The target is an acyl carrier protein from Tistrella: MTTTETWQRAISDWIVENYRRRHGGDPGPVDLDTDIIESRILDSLSIMNFVAFLEELVEREIDIAKIDIENMRTIRRIRDGVLGEVA

The starting antibody Fv, with each chain numbered sequentially, is: VH: QVQLQQSGADLVRPGASVKLSCTASGFTIKYYAIHWVKQRPEQGLEWIGRIFAALGDIKYAPKFQDKATLTADTSSNTAYLQLSSLTSEDTAVYYCGRRTSRYSWGQGTTLTVSS VL: DIVMTQSQKLMSTSVGDRVSITCKASQIVSKRVAWYQQKPGQSPKPLIYLASNRNTGVPDRFTGSGSGTDFTLTINNVQSDDLADYFCLQYGQSPLTFGAGTKLELK

Here is the predicted structure of the unmutated complex.
């Protein structure tokens, strides 16, 4: 399993488990192109905790001021935008 | 509040094994790397390794690769450091920490290896 | 492995002084250098991350600086509460490595 695939699975798992904690049910499948912002699967109150998790994933500090919410819309955009810049 | 609570002091004989625990509150250890550090007065602080359970990813310092085993139990929110074939060189205080540069460490566990 | 060298093991100072504690890396490191304070019987307390950023709750009399191989923790207006051991850490490359520490004591 590639590093990219492992990170994608961990991100998906985090999002689903966060949804369960906040809302009590499952959001359904979360794939690379699921809009997690528009669907409210990742709500605004969870963004900071999610960024903290992304920092753990890449093992470095992420500059919150440089994060564009549009790059957080899908796991593909997170991978290619946020995580791609640190890799 | 984010907190790491470590197991109590332990006295063990050479040749034995020991398993030290580090229980988190205020966060889920599955999604955060848990680091382990050894401290001896004359050798200072030494990084043992870290475990990131969500990734199934464990890294060891080369010095500890044959001495230490890192595990985590996500159901109890607890990380473990197992030390094998204990010698007097393993007598130390052991700390766990989440992202050691930013967060407070656990309170430490004193391990004494003595005949 | 990157060796972090703190050349002074012990520094004597007086209340109100400015003290600079140095840490030299054996090769060029990123800015991923941290500083810790440790008092007897306590866990190390994080002071500085990314070479110059203070952690929450750290007084502004503590400043970090440096790049490349040379890093410095400066304590302005030393207080008696600042008497402790101080350690640097590089966390940019595995394995993470610490300096041997500098003990700060009053004259």
């Amino acid at each position: 399993m590639t590093t990219t695939e492992t990170w994608q699975r961990a991100i998906s798992d985090w999002i689903v488990e966060n949804y369960r904690r906040r809302h009590g049910g499952d959001p359904g499948p979360v794939d690379l192109d699921t809009d997690i912002i528009e669907s409210r699967i990742l709500d605004s109150l969870s963004i900071m905790n999610f960024v903290a998790f992304l920092e753990e994933l890449v093992e470095r500090e992420i500059d919150i001021a440089k994060i564009d919410i549009e790059n957080m819309r899908t796991i593909r955009r997170i991978r290619d935008g946020v995580l791609g810049e640190v890799a | 509040q984010v907190q790491l609570q470590q197991s109590g002091a332990d006295l063990v004989r050479p040749g034995a094994s020991v398993k030290l625990s580090c229980t988190a509150s205020g966060f889920t250890i599955k999604y955060y790397a848990i680091h382990w550090v050894k401290q001896r007065p004359e050798q200072g602080l030494e990084w043992i390794g870290r475990i990131f359970a969500a990734l199934g990813d464990i890294k060891y310092a080369p010095k500890f690769q044959d001495k230490a085993t890192l595990t985590a139990d996500t159901s109890s929110n607890t990380a473990y450091l197992q030390l094998s074939s204990l010698t007097s060189e393993d007598t130390a205080v052991y700390y766990c920490g989440r992202r050691t540069s930013r967060y407070s460490w656990g309170q430490g566990t004193t391990l004494t290896v003595s005949s | 492995d990157i060796v972090m060298t703190q050349s002074q093991k012990l520094m004597s100072t007086s209340v109100g002084d400015r003290v600079s504690i140095t840490c030299k890396a054996s090769q060029i490191v990123s800015k991923r250098v941290a500083w810790y304070q440790q008092k007897p019987g306590q866990s190390p307390k994080p002071l500085i991350y990314l070479a110059s950023n203070r952690n929450t709750g750290v007084p502004d009399r503590f400043t970090g600086s440096g790049s490349g191989t040379d890093f410095t923790l400066t304590i302005n207006n030393v207080q008696s509460d600042d008497l402790a051991d101080y350690f640097c850490l590089q966390y940019g490359q595995s394995p993470l490595t610490f300096g041997a520490g500098t003990k700060l004591e009053l004259k």

All structures and binding effects here are computed, and none has been confirmed by experiment.

## Heavy-chain Y32H

The predicted verdict on heavy-chain Y32H is unchanged binding. Tyr32, in CDR-H1, lies against the target's Phe53 and Glu56. The smaller histidine reaches only Glu56, so the Phe53 contact seems dispensable here. The starting design remains the reference, the best design so far, on which each new mutant is built.

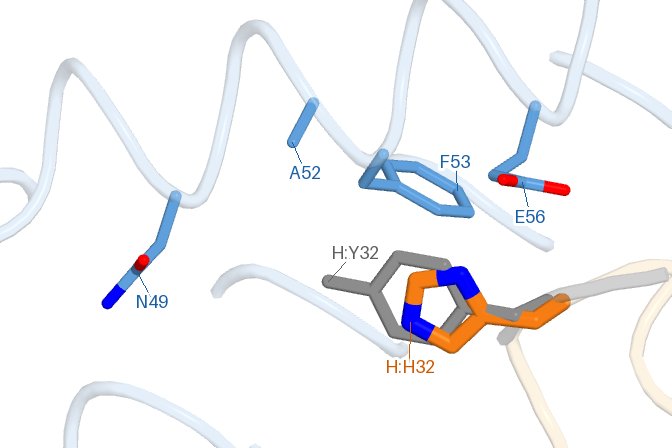
Heavy-chain Y32H near target Phe53 and Glu56, with the old side chain gray, the new one orange and target residues blue. Dashes in these pictures mark polar contacts in a single prediction; the description keeps to bonds found in a majority of the models.

## Heavy-chain R99L and light-chain R32Y/S94T

Swapping in heavy-chain R99L and light-chain R32Y/S94T is expected to leave a far weaker binder. In the reference, Arg99 of CDR-H3 forms salt bridges with target Glu55 and Glu56, which leucine cannot do. Light-chain Arg32 sits against the target's like-charged Arg60, and Ser94 has no steady partner. The mutant finds no reliable binding position, so the cause is unresolved.

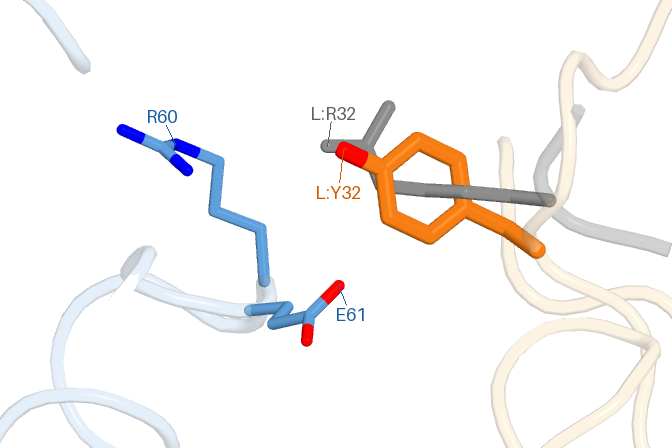
Light-chain R32Y beside target Arg60 and Glu61.

## Heavy-chain Y31G/F52L

Relative to the reference, heavy-chain Y31G/F52L greatly weakens the modelled association. Tyr31 covers target Asp13, Trp14, Glu17 and Phe53 and hydrogen-bonds to Glu17, while Phe52 of CDR-H2 rests on Glu56 and Leu57. Removing both rings probably strips away too much packing surface, and the mutant cannot be placed with confidence.

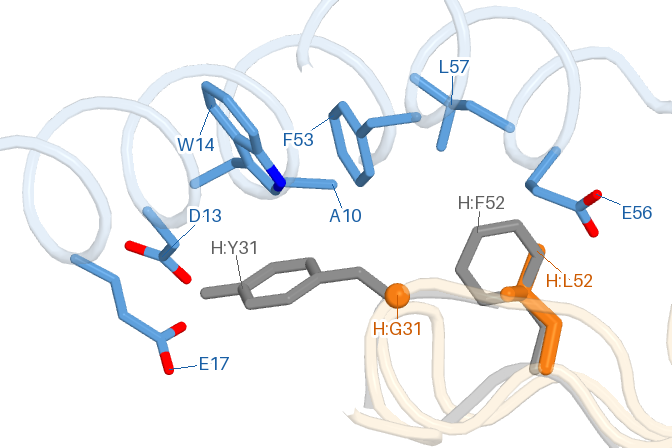
Heavy-chain Y31G/F52L with target Trp14, Glu17, Phe53 and Leu57.

## Heavy-chain R50Y/R99Y

For heavy-chain R50Y/R99Y, the computed verdict is sharply reduced binding. Arg50 pairs with target Glu59, and Arg99 with Glu55 and Glu56. Two neutral rings replace two positive charges facing an acidic stretch, which may explain why no convincing complex emerges.

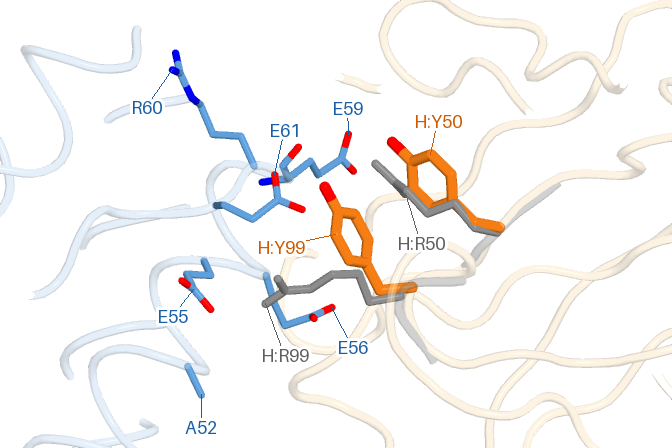
Heavy-chain R50Y/R99Y laid onto the earlier design's pose, near target Glu55, Glu56 and Glu59.

## Heavy-chain T100L

Swapping in heavy-chain T100L yields a stronger predicted binder. Neither threonine nor leucine touches the target consistently at this CDR-H3 position, so the contacts do not explain the gain. This mutant becomes the reference.

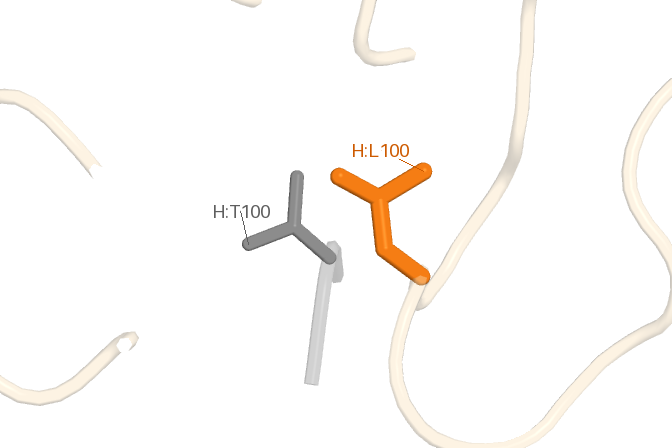
Heavy-chain T100L, with no target residue close enough to draw.

## Heavy-chain Y31F and light-chain R32Y

Against the new reference, heavy-chain Y31F with light-chain R32Y weakens the predicted association. Phe31 preserves the ring packing but loses the hydrogen bonds to target Glu17 and the backbone of Asp13 and Trp14. Light-chain Arg32, which in this reference forms a salt bridge with target Glu61, gives way to a tyrosine that only grazes Arg60 and Glu61. The combined loss of polar contacts may be responsible.

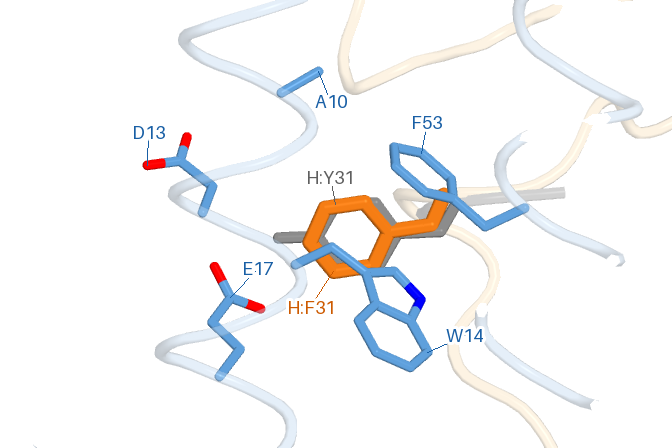
Heavy-chain Y31F among target Asp13, Trp14, Glu17 and Phe53.

## Heavy-chain R50Y and light-chain L50A

The modelled verdict on heavy-chain R50Y with light-chain L50A is much poorer binding, with no dependable arrangement of the complex. Tyrosine cannot replace Arg50's salt bridge to target Glu59, and alanine offers less surface than the leucine lying against Glu61. Both mutants containing R50Y fare badly, hinting that this charge matters, though neither tests it alone.

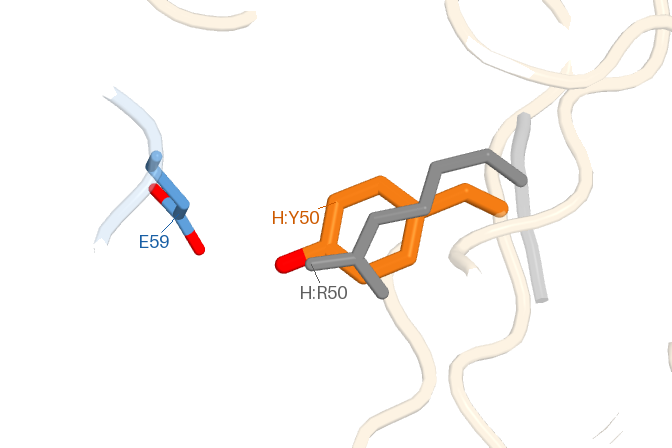
Heavy-chain R50Y beside target Glu59.

## Heavy-chain A33R and light-chain R32Y/G92D

Introducing heavy-chain A33R and light-chain R32Y/G92D is predicted to make a stronger binder. Ala33 offers only a backbone hydrogen bond to target Glu56. Arginine keeps it and adds salt bridges to Glu56 and Glu59, while heavy-chain Lys59 loses its own bridge to Glu59.

On the light chain, Tyr32 gives up the Glu61 salt bridge but leans on target Arg60, and Asp92 pairs with that arginine where glycine had no lasting contact. Better charge matching on both chains plausibly drives the gain. All three mutations carry forward.

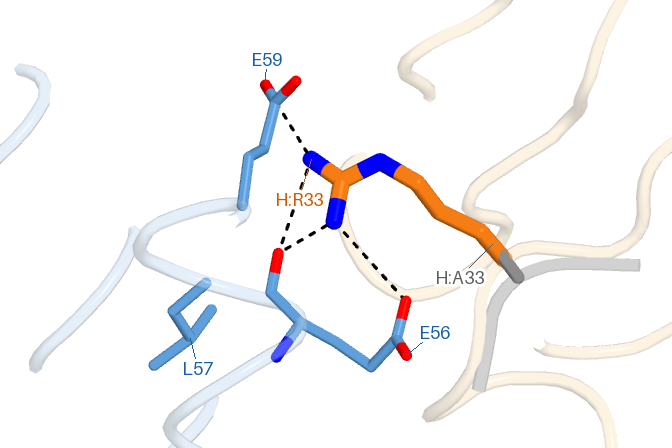
Heavy-chain A33R with target Glu56, Leu57 and Glu59.

## Heavy-chain Y31F/F52Y

Compared with the reference, heavy-chain Y31F/F52Y greatly weakens the computed association. Both rings keep their packing partners, but position 31 loses its hydrogen bonds. Heavy-chain Lys30 also lets go of target Glu17, and heavy-chain Tyr32 of Ala52. The added hydroxyl at position 52 may sit poorly near hydrophobic target Leu57, although its effect is not isolated.

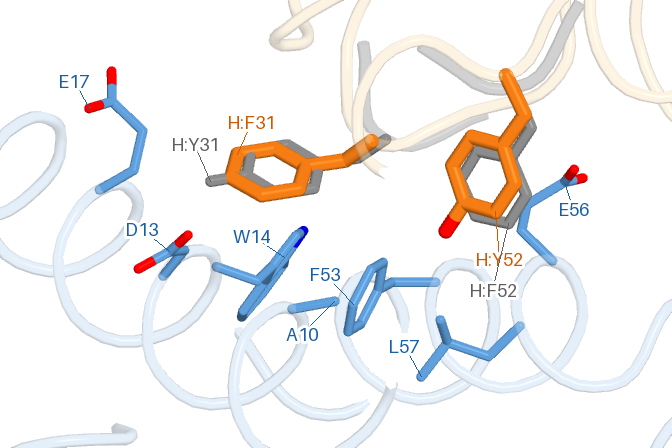
Heavy-chain Y31F/F52Y with target Trp14, Glu17, Glu56 and Leu57.

## Heavy-chain Y31L/L55N/R99H

The predicted verdict on heavy-chain Y31L/L55N/R99H is a large loss of binding. Position 31 loses its ring against target Trp14 and Phe53, polar asparagine replaces the leucine touching Thr6 and Leu57, and mostly neutral histidine replaces the arginine paired with Glu55. No trustworthy complex forms to show which change matters most.

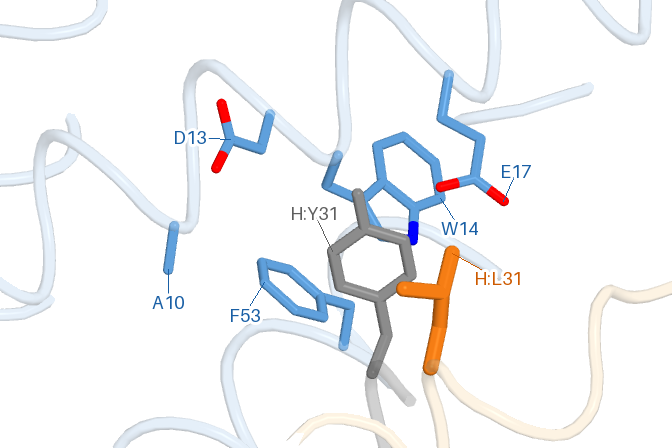
Heavy-chain Y31L among target Asp13, Trp14, Glu17 and Phe53.

## Heavy-chain R99E

Swapping in heavy-chain R99E should, by prediction, leave a far weaker binder. The salt bridge from position 99 to target Glu55 disappears, and the new glutamate lands near Glu61. Heavy-chain Arg102 picks up Glu55 without rescuing the mutant, which suggests that this acidic patch repels a negative side chain.

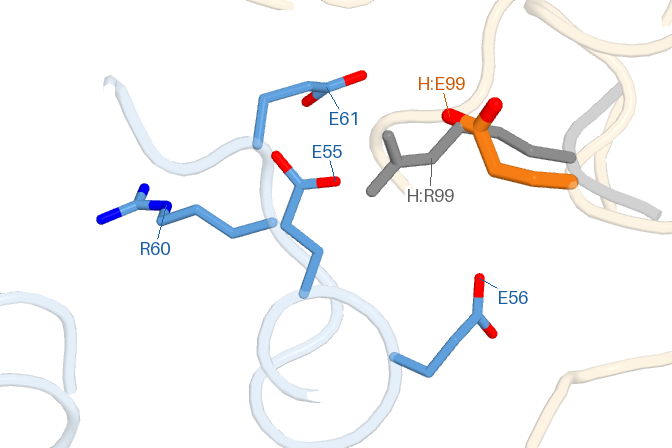
Heavy-chain R99E near target Glu55, Glu56 and Glu61.

## Heavy-chain F52I and light-chain Y32Q

Relative to the reference, heavy-chain F52I with light-chain Y32Q severely weakens the modelled association. Unlike Phe52, isoleucine misses target Leu57 and only brushes Glu56. Light-chain Gln32 still touches Arg60. Heavy-chain Arg99, Ser101 and Arg102 gain polar contacts with target Glu61, while hydrogen bonds vanish between light-chain Tyr91 and Glu61 and between heavy-chain Thr28 and target Arg21. The new contacts apparently cannot offset those losses and the missing rings.

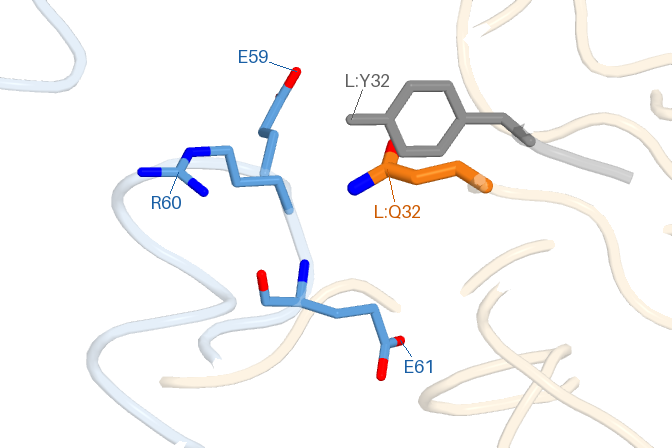
Light-chain Y32Q near target Glu59, Arg60 and Glu61.

## Heavy-chain T28N/L55I

The computed verdict on heavy-chain T28N/L55I is improved binding. Thr28 hydrogen-bonds to target Arg21, whereas asparagine bonds to Glu17, and nearby heavy-chain Lys30 gains a salt bridge with Asp13. Ile55 keeps leucine's contact with target Thr6 but loses Leu57. The richer CDR-H1 network is a plausible cause, though the two mutations are not separated. Both join the reference.

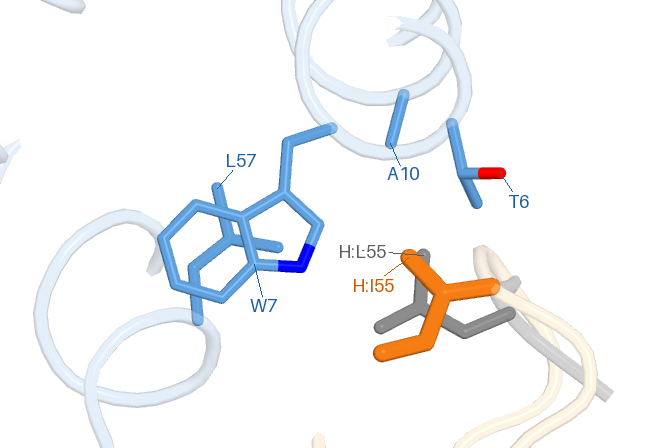
Heavy-chain L55I with target Thr6, Trp7 and Leu57.

## Heavy-chain N28T/Y31F

Swapping in heavy-chain N28T/Y31F leaves about an equally good predicted binder. Thr28 returns from target Glu17 to Arg21, Phe31 keeps the packing without tyrosine's hydrogen bonds, and heavy-chain Lys30 loses Asp13. These polar contacts therefore seem less critical than they look. The reference stays.

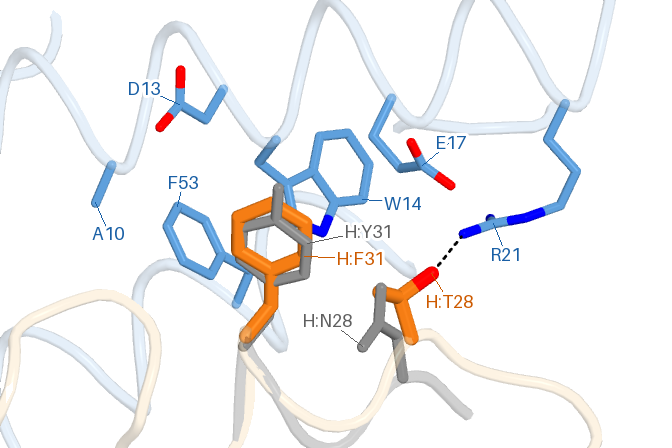
Heavy-chain N28T/Y31F with target Asp13, Trp14, Glu17 and Arg21.

## Heavy-chain Y31F/R99I

Relative to the reference, heavy-chain Y31F/R99I strengthens the predicted association. Phe31 again keeps the packing and drops the hydrogen bonds. Ile99 abandons the salt bridges to target Glu55 and Glu56 and makes no stable contact, but neighboring Leu100 gains contacts with Glu56, Glu59 and Arg60. CDR-H3 may be settling into a closer fit, with heavy-chain Arg33 already supplying charge nearby. Both mutations are kept.

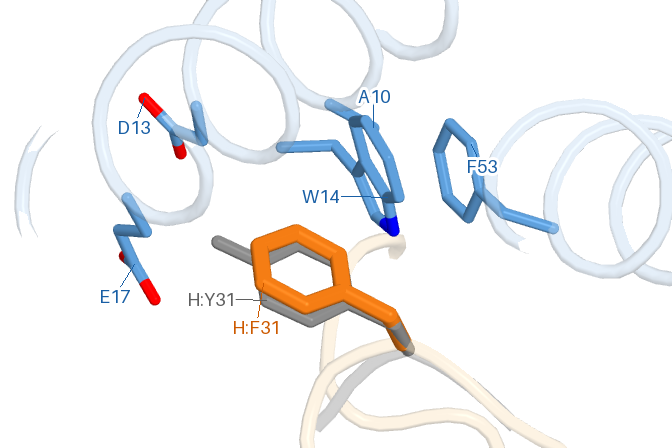
Heavy-chain Y31F against target Asp13, Trp14, Glu17 and Phe53.

## Heavy-chain N28V/L100H

For heavy-chain N28V/L100H, the modelled verdict is reduced binding. Val28 touches target Glu17 and Arg21 but cannot make asparagine's hydrogen bond. Leu100 spans target Glu55, Glu56 and Glu59 through Glu61, whereas histidine offers just a hydrogen bond to Glu56, probably a poor exchange. Heavy-chain Lys30 also loses Glu17, and heavy-chain Tyr32 loses target Asn49 and Ala52.

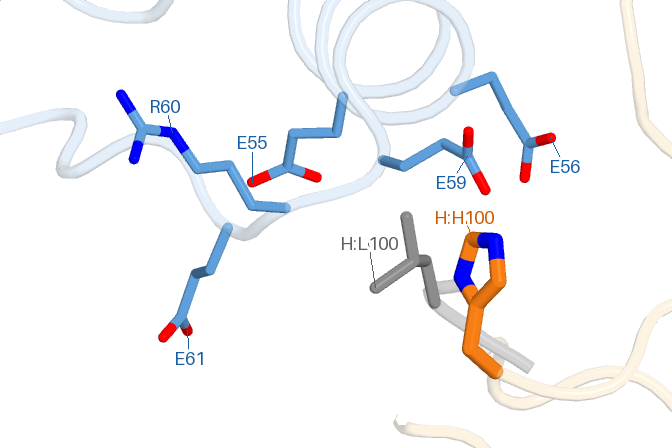
Heavy-chain L100H with target Glu55, Glu56, Glu59, Arg60 and Glu61.

## Heavy-chain F52Y and light-chain Y32Q

Introducing heavy-chain F52Y and light-chain Y32Q is expected to give a weaker binder. Tyr52 holds target Glu56 and Leu57 but loses Phe53, and Gln32 trades ring packing against Arg60 for hydrogen bonds to Arg60 and Glu61. Light-chain Tyr49 slips off Glu61, light-chain Tyr91 loses its backbone bond to Arg60, and heavy-chain Lys30 releases Glu17. These scattered losses suggest a looser overall fit.

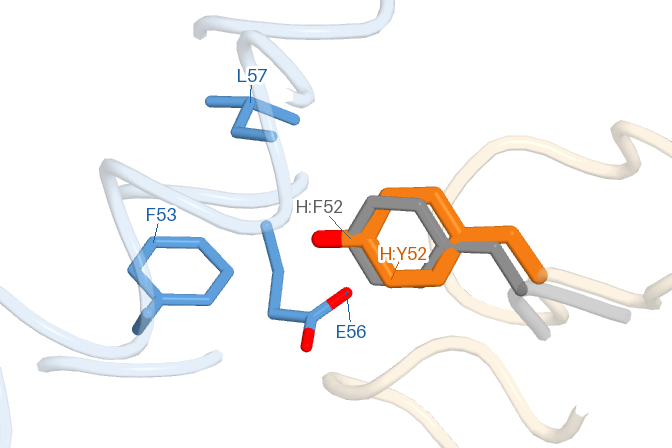
Heavy-chain F52Y beside target Phe53, Glu56 and Leu57.

## Heavy-chain Y32R

Compared with the reference, heavy-chain Y32R leaves the computed association essentially unaltered. Arginine retains target Ala52 and Glu56 but loses Phe53 and the hydrogen bond to the Asn49 backbone. Heavy-chain Ile55 gains target Trp7, while heavy-chain Arg33 loses its Glu56 salt bridge. As with histidine, the position appears tolerant, and the reference stands.

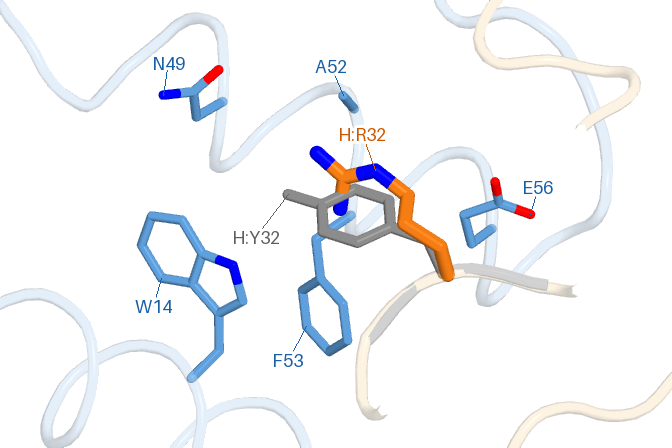
Heavy-chain Y32R near target Asn49, Ala52, Phe53 and Glu56.

## What the predictions favor

The best design carries heavy-chain T28N/Y31F/A33R/L55I/R99I/T100L and light-chain R32Y/G92D. It has a confidently modelled interface and is predicted to bind far better than the start.

Its sequence is: VH: QVQLQQSGADLVRPGASVKLSCTASGFNIKFYRIHWVKQRPEQGLEWIGRIFAAIGDIKYAPKFQDKATLTADTSSNTAYLQLSSLTSEDTAVYYCGRILSRYSWGQGTTLTVSS VL: DIVMTQSQKLMSTSVGDRVSITCKASQIVSKYVAWYQQKPGQSPKPLIYLASNRNTGVPDRFTGSGSGTDFTLTINNVQSDDLADYFCLQYDQSPLTFGAGTKLELK

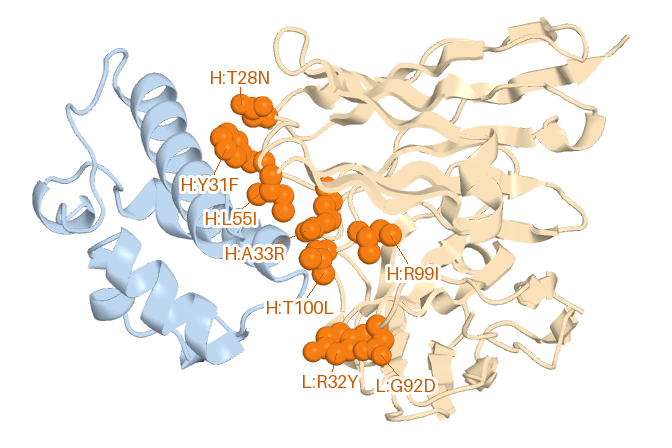
The final complex, with the target pale blue, the binder pale orange and side chains that differ from the start as orange spheres.

On the target's helices, the predictions favor aromatic packing: a ring at heavy-chain 31 against Trp14 and Phe53, with the hydroxyl optional, and phenylalanine at heavy-chain 52 against Phe53, Glu56 and Leu57. Heavy-chain Asn28 and Lys30 supply polar partners for the Asp13 and Glu17 patch, while heavy-chain 32 accepts several side chains.

Around target Glu55 to Glu61, they favor matched charges together with close packing. Heavy-chain Arg33 and Arg50 meet the glutamates, with Leu100 lying across the stretch beside an uncharged Ile99. Light-chain Asp92 and Tyr32 hold target Arg60, and light-chain Tyr49, Leu50 and Tyr91 surround Glu61.

The clearest thing to avoid is a negative charge at heavy-chain 99. Removing the ring at heavy-chain 31, replacing heavy-chain Phe52, Arg50 or Leu100, and putting glutamine at light-chain 32 also accompany weaker predicted binding, though only in combination with other mutations.